# Nanobody changes against a class F sortase from Cutibacterium acnes

Target, the sortase: MPRSDDRVWVSVPAVGIDAPVTGTLHRSRGMWWPPSKSLGVSATGARLEATTGTTMLAGHVWEGTTAGVLYKLHDAQPGMAIGVTASHGTVSRFVVTDVRQVPSDRLPSWVWGAVSGPRCLVIVTCAGQPTDGAGPRHWSHNLIVTARQMH

Starting nanobody (VHH): QVQLVESGGGLAKPGGSLRLSCVATGTSGRILYGGWYRQAPGKDRELVAEIFRDGITNYADSVKGRFTISRDDAKNAVYLQMSDLKSEDTAVYYCNILLLDRDDRVPAARDYWGQGTRVTVSS

Backbone model:
């Protein structure tokens, strides 16, 4: 999908992720959800354009029977590059520092971001095993990728 | 104690070559990122070239096609091969290394900077 100049794009080239950010996470059925076919940003931390603090992003691993924008995030490893391309074309460069899975009911509080401190990203998607047989798919774990901005 | 040892600078003529080296010592950590930055007198420090552990590289437009960054993980080193040098390349060059500390329960990546290596290009 060609990149639009109107949107911020997040790429992890080593694993083939390149997705736009189209909005904030939304509340549905007691849970926070990313938008379809794109990334959402949490309002709990730094804004995507901030120069300090931690921004939390989320995206789907699956959408129905189709791979979500973060389907390949499980291949991320420390030292991989992440690019955040602003709507005007400036690229902020981050490096992955940590990759882990945690049970979905034990998401650490730091995942939700911070408005101050070193400039970081936290990228979250579902992982592990499906836990529901009916209704929206629910997963046993979350995959959490943490990255730090380079100068 | 982690130390960055920079070498390879000095005087060059226009069109010449230099190779800068940056070796991280005193650590068993892994280099996640290496970058070369430069600062000419009275100017801000600017990125020249960078290399990630996944092999991705980026270069300043002013050095594309002339400079090549590389890394050697066995030696914990990052290199900048500078070719076709120009007077505009005159600056102090600084190595920036992000190391991943492997000895605690919470992984921590730390920035380290070299002391600076002078490169002078003059006819």
């Amino acid at each position: 999908m060609p990149r639009s100049d109107d949107r911020v794009w997040v790429s992890v080239p080593a694993v083939g992720i390149d997705a736009p950010v189209t909005g904030t996470l939304h509340r549905s059925r007691g849970m926070w959800w990313p938008p379809s076919k794109s990334l959402g940003v949490s309002a709990t931390g730094a804004r995507l354009e901030a120069t300090t603090g931690t921004t939390m992003l989320a995206g789907h691993v699956w959408e129905g029977t189709t791979a979500g924008v973060l389907y390949k995030l499980h291949d991320a490893q420390p030292g991989m590059a992440i690019g955040v391309t602003a709507s005007h074309g400036t690229v902020s460069r981050f490096v992955v520092t940590d990759v882990r899975q945690v049970p979905s009911d034990r998401l650490p509080s730091w995942v939700w971001g911070a408005v101050s401190g070193p400039r970081c990203l936290v990228i979250v998607t579902c992982a592990g095993q499906p836990t529901d047989g009916a209704g929206p798919r629910h997963w046993s774990h979350n995959l959490i990728v943490t990255a730090r901005q380079m100068h | 104690q982690v130390q960055l040892v920079e070498s390879g600078g000095g005087l060059a003529k226009p069109g010449g070559s230099l190779r800068l080296s940056c070796v991280a010592t005193g650590t068993s950590g892994r280099i996640l990122y290496g970058g070369w930055y430069r600062q000419a007198p009275g100017k801000d420090r600017e990125l020249v070239a960078e290399i990630f552990r996944d092999g991705i590289t980026n270069y300043a437009d002013s050095v594309k096609g002339r400079f090549t960054i590389s890394r050697d993980d066995a030696k914990n080193a990052v290199y900048l091969q500078m070719s076709d040098l120009k007077s505009e390349d005159t600056a102090v060059y600084y190595c920036n290394i992000l190391l991943l500390d492997r000895d605690d329960r919470v992984p921590a990546a730390r920035d380290y900077w070299g002391q600076g290596t002078r490169v002078t290009v003059s006819s």

The target site comprises strand residues G79 to A81, R93 to T97 and R148, with loop residues including A14, P78, M150 and H151. The binder's CDR1 lies against target P78 and M150, CDR2 runs along G79 to A81, and CDR3 meets T97 and R148. Framework residues Y37 and W113 rest against target H151.

All structures and effects here are computer predictions, with nothing measured at the bench. Numbering is sequential along each chain, not an antibody scheme. Each design is built on and compared with the template, the best design so far, initially the starting nanobody.

## Design 1: L32P+E50S+L100K

Binder L32 in CDR1 sits against target P78, G79 and T97, E50 in CDR2 forms a salt bridge with target R93, and L100 in CDR3 grazes the site. The design comes out far behind in the prediction, with no reliable placement. Proline may distort CDR1, and serine gives up the charge pair.

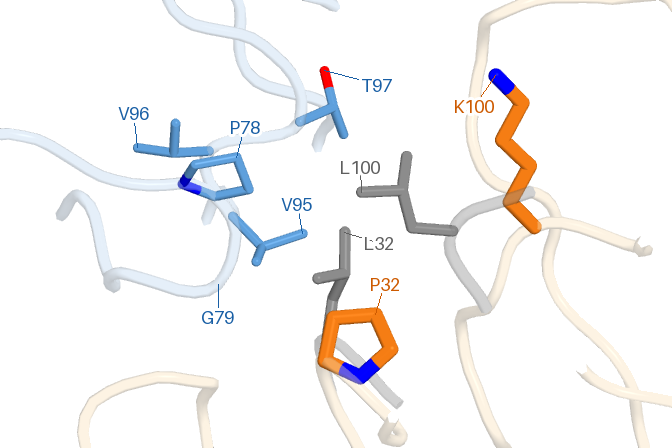
L32P+L100K overlaid on the template's pose, with old side chains gray, new ones orange and target residues, including P78, G79 and T97, blue. Only one of the repeated predictions is pictured each time, with dashes for its possible hydrogen bonds; the description keeps to bonds found in a majority of the models.

## Design 2: Y33L+I56L+L100S

Binder Y33 in CDR1 touches target M150, I56 in CDR2 touches target P13 and A81, and L100 brushes target P78 and T97. Computed binding goes down sharply, and the pose is uncertain. Losing the aromatic ring beside methionine is one possible cause.

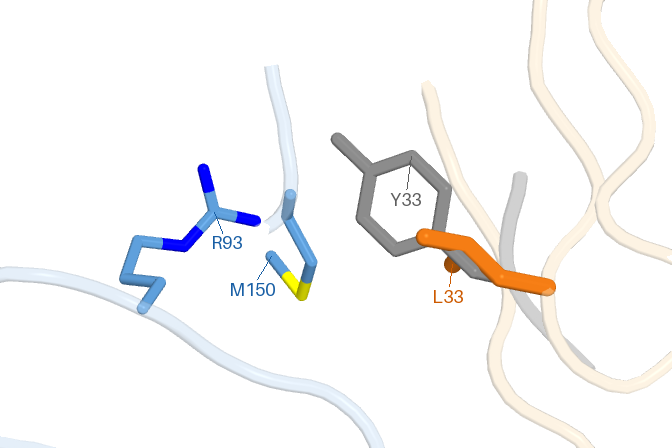
Y33L near target R93 and M150.

## Design 3: Y33L+D111N

The same change beside target M150 joins one at binder D111, a CDR3 residue that pairs with target R148 and hydrogen-bonds to H151. This design is predicted to bind much worse. No dependable pose emerges; neutral asparagine cannot keep a salt bridge, which may compound the loss of the ring.

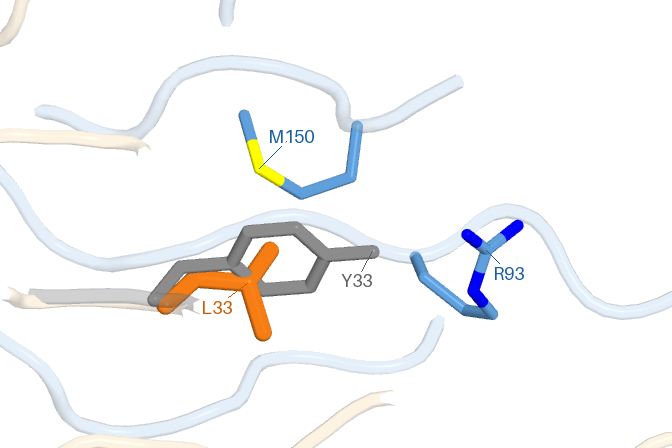
Y33L overlaid on the template's pose, with target R93 and M150.

## Design 4: F52L+D54G+D111G

In CDR2, F52 covers target A81 and V95, while D54 touches target A14 and M80 and hydrogen-bonds to the backbone of G79 and A81. Binder D111 pairs with target R148. Computed binding drops steeply, leaving no clear pose. The glycines remove polar side chains and probably loosen both loops.

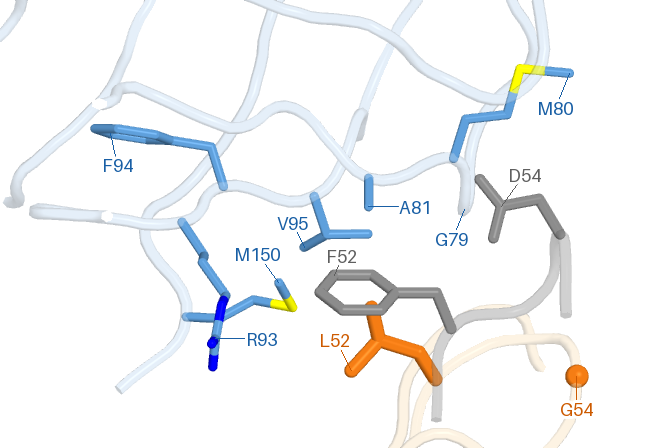
F52L+D54G near target G79, M80, A81 and V95.

## Design 5: L32Y+F52L+R53P+I56F

Binder L32, F52 and I56 supply nonpolar contacts around target P78 and A81, and R53 bonds backbone to backbone with target G79. The prediction puts this design far behind and cannot place it reliably. Proline lacks a backbone NH and may disturb CDR2, while the new rings may crowd the site.

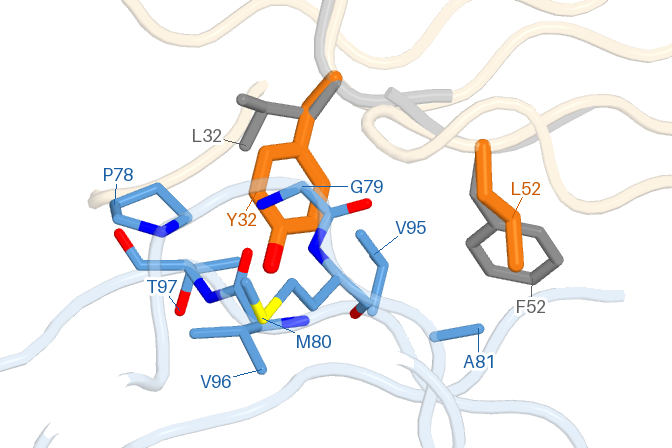
L32Y+F52L overlaid on the template's pose, with target P78, A81 and V95.

## Design 6: F52I+D54M+I56L+R110Y

Binder F52, D54 and I56 surround target A81, and R110 in CDR3 skims target R148. Predicted binding is much worse, with the placement unresolved. Methionine cannot reproduce aspartate's hydrogen bonding, which may be part of the cost.

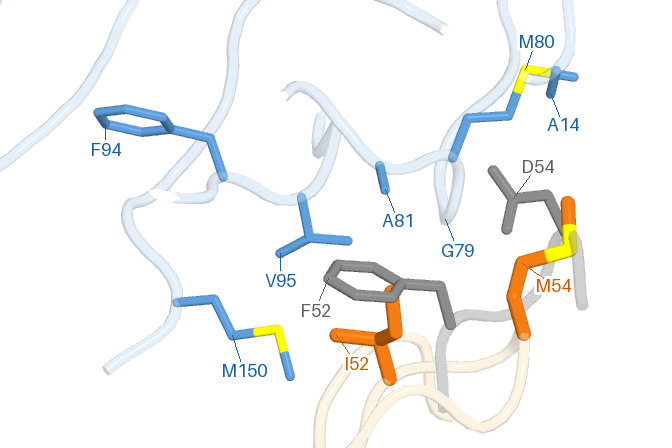
F52I+D54M near target A14, M80, A81 and V95.

## Design 7: F52Y+L98F+R110A+D111E

Binder F52 lies on target A81 and V95; in CDR3, L98 meets target M150, and R110 and D111 face target R148. Computed binding falls a long way, and no trustworthy pose results. Extra bulk at 98 could crowd the interface, but no change is tested alone.

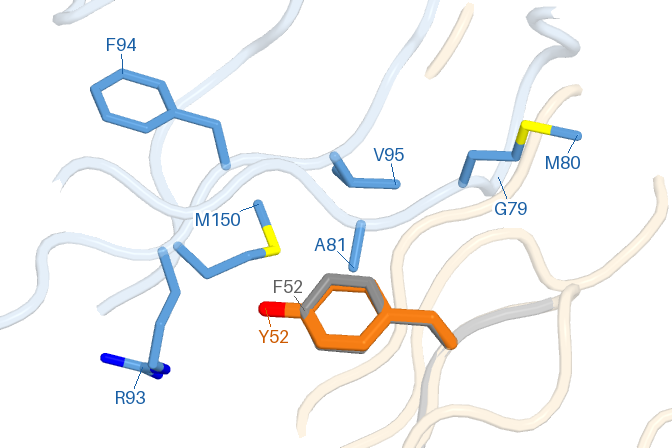
F52Y overlaid on the template's pose, with target A81 and V95.

## Design 8: L32I+I56L

Binder L32, against target P78, G79 and T97, and I56, against target P13 and A81, each become an isomer. The pair comes out far behind in the prediction, without a settled pose. Size and hydrophobicity are conserved, so branching may matter at one or both positions.

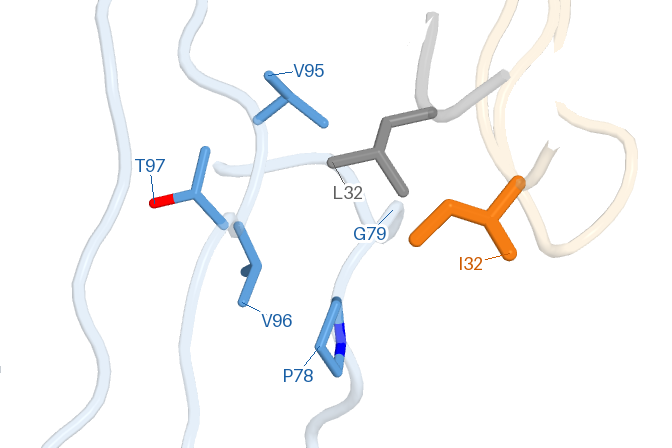
L32I near target P78, G79 and T97.

## Design 9: L32R+Y33L

These CDR1 neighbours touch the target's P78 patch and M150, respectively. The variant is predicted to bind far worse. Its placement is uncertain, but adding a charge and removing a ring plausibly spoil the loop's nonpolar fit. The starting nanobody remains the template.

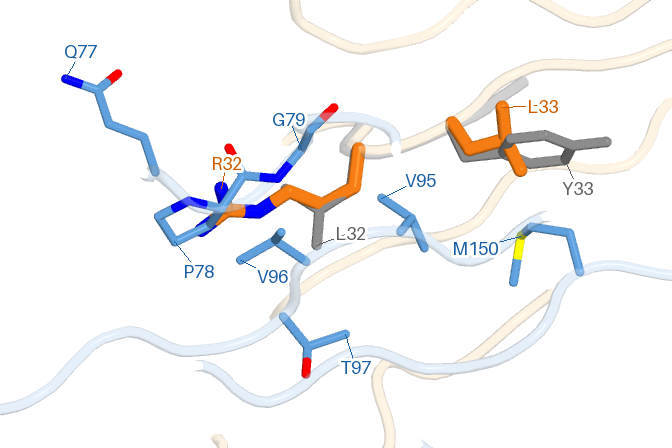
L32R+Y33L overlaid on the template's pose, with target P78, T97 and M150.

## Design 10: D103G+V106P

Neither D103 nor V106, both in CDR3, keeps a consistent contact with the target. Computed binding goes up, and both changes enter the template. Binder P106 only grazes target R100 and G103 has no stable partner, so contacts do not explain the gain. A more suitable loop shape might.

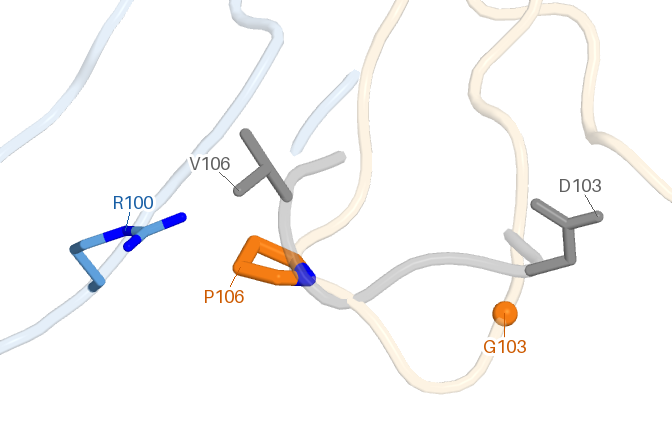
D103G+V106P with target R100.

## Design 11: R30T+F52Y+R53L+A108T

Binder F52 covers target A81 and V95, and R53 bonds to the backbone of target G79. R30 in CDR1 and A108 in CDR3 have no lasting contacts. The design comes out ahead in the prediction and becomes the template.

Binder Y52 and L53 keep their predecessors' contacts, T30 and T108 gain none, and L100 loses its contact with target P78. This leaves the gain unexplained. It does suggest that position 53 works through its backbone, and that F52Y alone does not account for design 7.

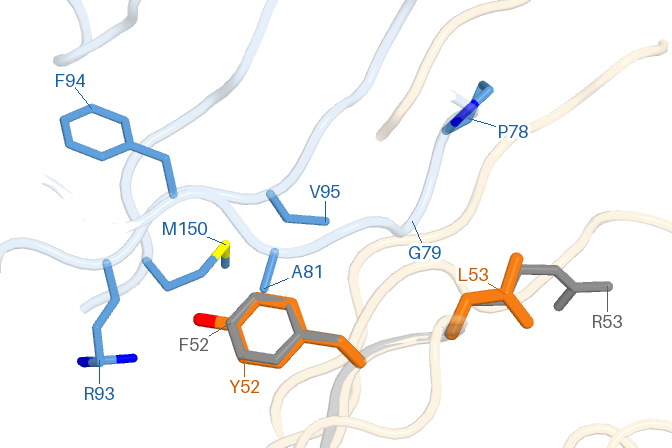
F52Y+R53L near target G79, A81 and V95.

## Design 12: L53N+N58S

In CDR2, L53 lies against target G79 and bonds to its backbone, while N58 lightly touches target R93. Computed binding goes down heavily, with no reliable pose. Asparagine could in principle keep the backbone bond, so an altered loop conformation is a possible cause.

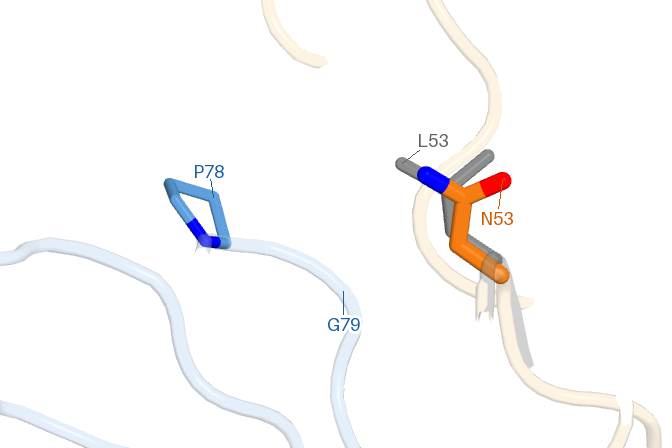
L53N near target P78 and G79.

## Design 13: D54N+L98D+P106T+D111E

Binder D54 bonds to target G79 and A81. The CDR3 contacts are light in this template: L98 and D111 around target R148, and P106 at target R100. The design is predicted to bind much worse and has no clear placement. Burying a charge at 98 may be costly, as may losing the proline.

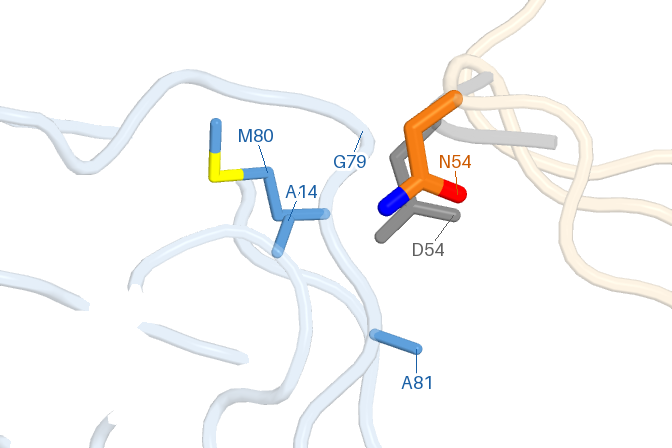
D54N overlaid on the template's pose, with target A14, G79, M80 and A81.

## Design 14: L32R+D111E

Binder L32 rests on target P78, G79 and T97, while D111 just reaches target R148 and H151. The pair comes out behind in the prediction.

Binder R32 hydrogen-bonds to target Q77 and the P78 backbone. E111 forms a salt bridge with target R148, touches M150 and hydrogen-bonds to H151. Binder Y37 and A109 also gain hydrogen bonds, and L100 regains target P78. However, binder D54 loses its backbone bond to target G79 and its contact with M80, and E50 no longer lies against target R93. The new polar contacts apparently fail to repay the lost leucine packing and looser CDR2 fit.

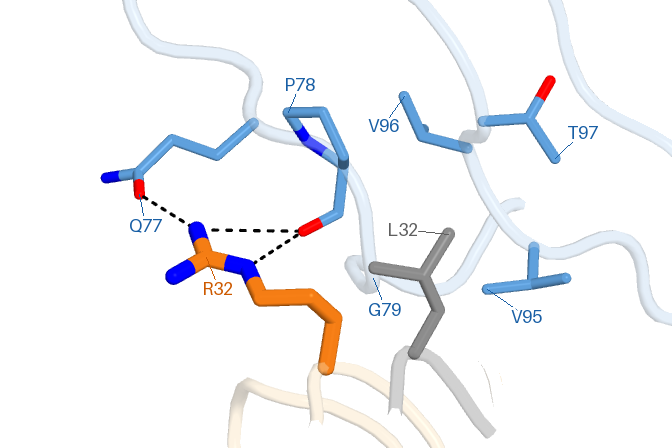
L32R near target Q77, P78 and T97.

## Design 15: L32Q+L53N+L98S+D111F

Binder L32 and L53 both meet target G79, while L98 and D111 brush target R148. Predicted binding is far worse, and the pose is undetermined. Exchanging three leucines for polar residues probably removes useful nonpolar surface, and phenylalanine cannot form a salt bridge.

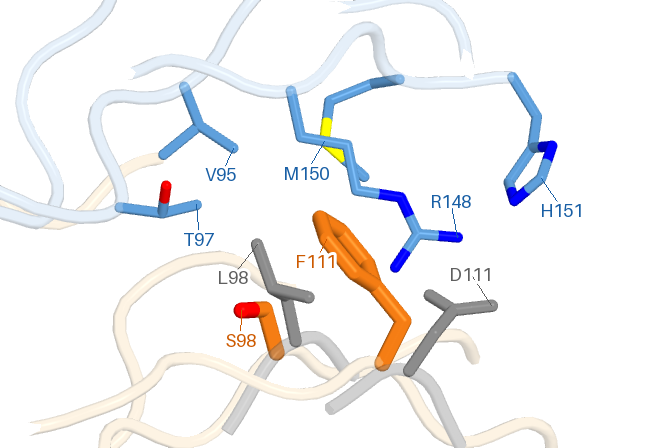
L98S+D111F overlaid on the template's pose, with target R148, M150 and H151.

## Design 16: Y33L+D54S+L98R+A109K

Here binder Y33 touches target V95 and M150, D54 bonds to target G79 and A81, L98 skims target R148, and A109 in CDR3 sits on target T97. Computed binding plunges, with no dependable pose. The new positive charges may be repelled by target R148.

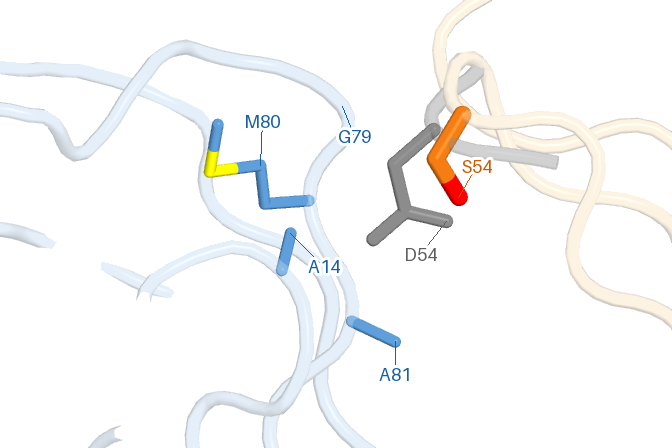
D54S overlaid on the template's pose, with target A14, G79, M80 and A81.

## Design 17: I56T+A109V+R110E

Binder I56 touches target P13 and A81, A109 touches target T97, and R110 has no persistent contact in this template. The design is predicted to bind better, and all three changes carry forward.

Binder T56 keeps target A81 but gives up P13. V109 stays on target T97 and restores a backbone hydrogen bond to R148 seen in the starting nanobody, while E110 grazes that arginine. Fuller packing and a more compatible charge could both contribute.

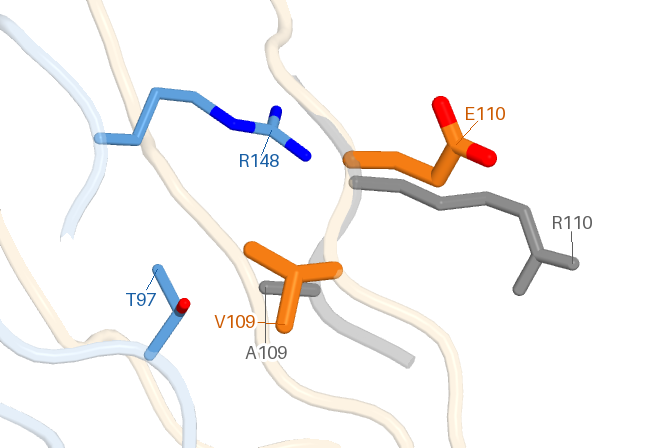
A109V+R110E near target T97 and R148.

## Design 18: Y33K+D54E+L98S+V109T

Binder Y33 meets target M150, D54 bonds to target G79 and A81, L98 now lies against target R148, and V109 covers target T97. This design lands far behind in the prediction, with no reliable placement. Three packing residues become more polar, and glutamate may be too long for aspartate's bonding geometry.

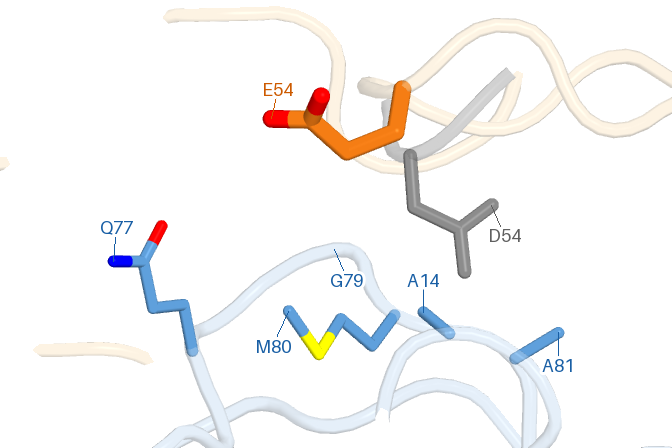
D54E overlaid on the template's pose, with target A14, G79, M80 and A81.

## The resulting nanobody

Design 17 is the best overall and is predicted to bind far better than the start. It carries R30T+F52Y+R53L+I56T+D103G+V106P+A108T+A109V+R110E.

Final sequence: QVQLVESGGGLAKPGGSLRLSCVATGTSGTILYGGWYRQAPGKDRELVAEIYLDGTTNYADSVKGRFTISRDDAKNAVYLQMSDLKSEDTAVYYCNILLLDRGDRPPTVEDYWGQGTRVTVSS

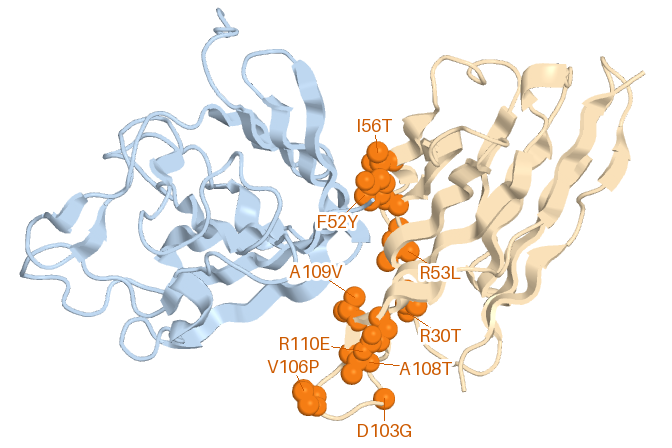
The final complex, with the target pale blue, the binder pale orange and side chains that differ from the start as orange spheres.

## What this target wants

The predictions favor a CDR2 that hydrogen-bonds to the target backbone at G79 and A81, through the backbone at binder positions 53 and 54 and an aspartate at 54. Around it they favor an aromatic ring at 52 over target A81 and V95, E50 opposite target R93, and, in CDR1, L32 on target P78 and Y33 on target M150.

In CDR3, the favored arrangement has nonpolar L98 and V109 by target R148 and T97, with acidic residues at 110 and 111. Binder D111, Y37 and W113 engage target H151. The computed gains come from sets of changes that preserve the core contacts while adjusting the periphery, including G103 and P106.

The predictions argue against proline at 32 or 53, losing the ring at 33 or 52, replacing D54, polar or charged residues at 98, and adding hydrogen bonds at the expense of the CDR2 fit. Every design combines changes, so these preferences for single positions remain inferences.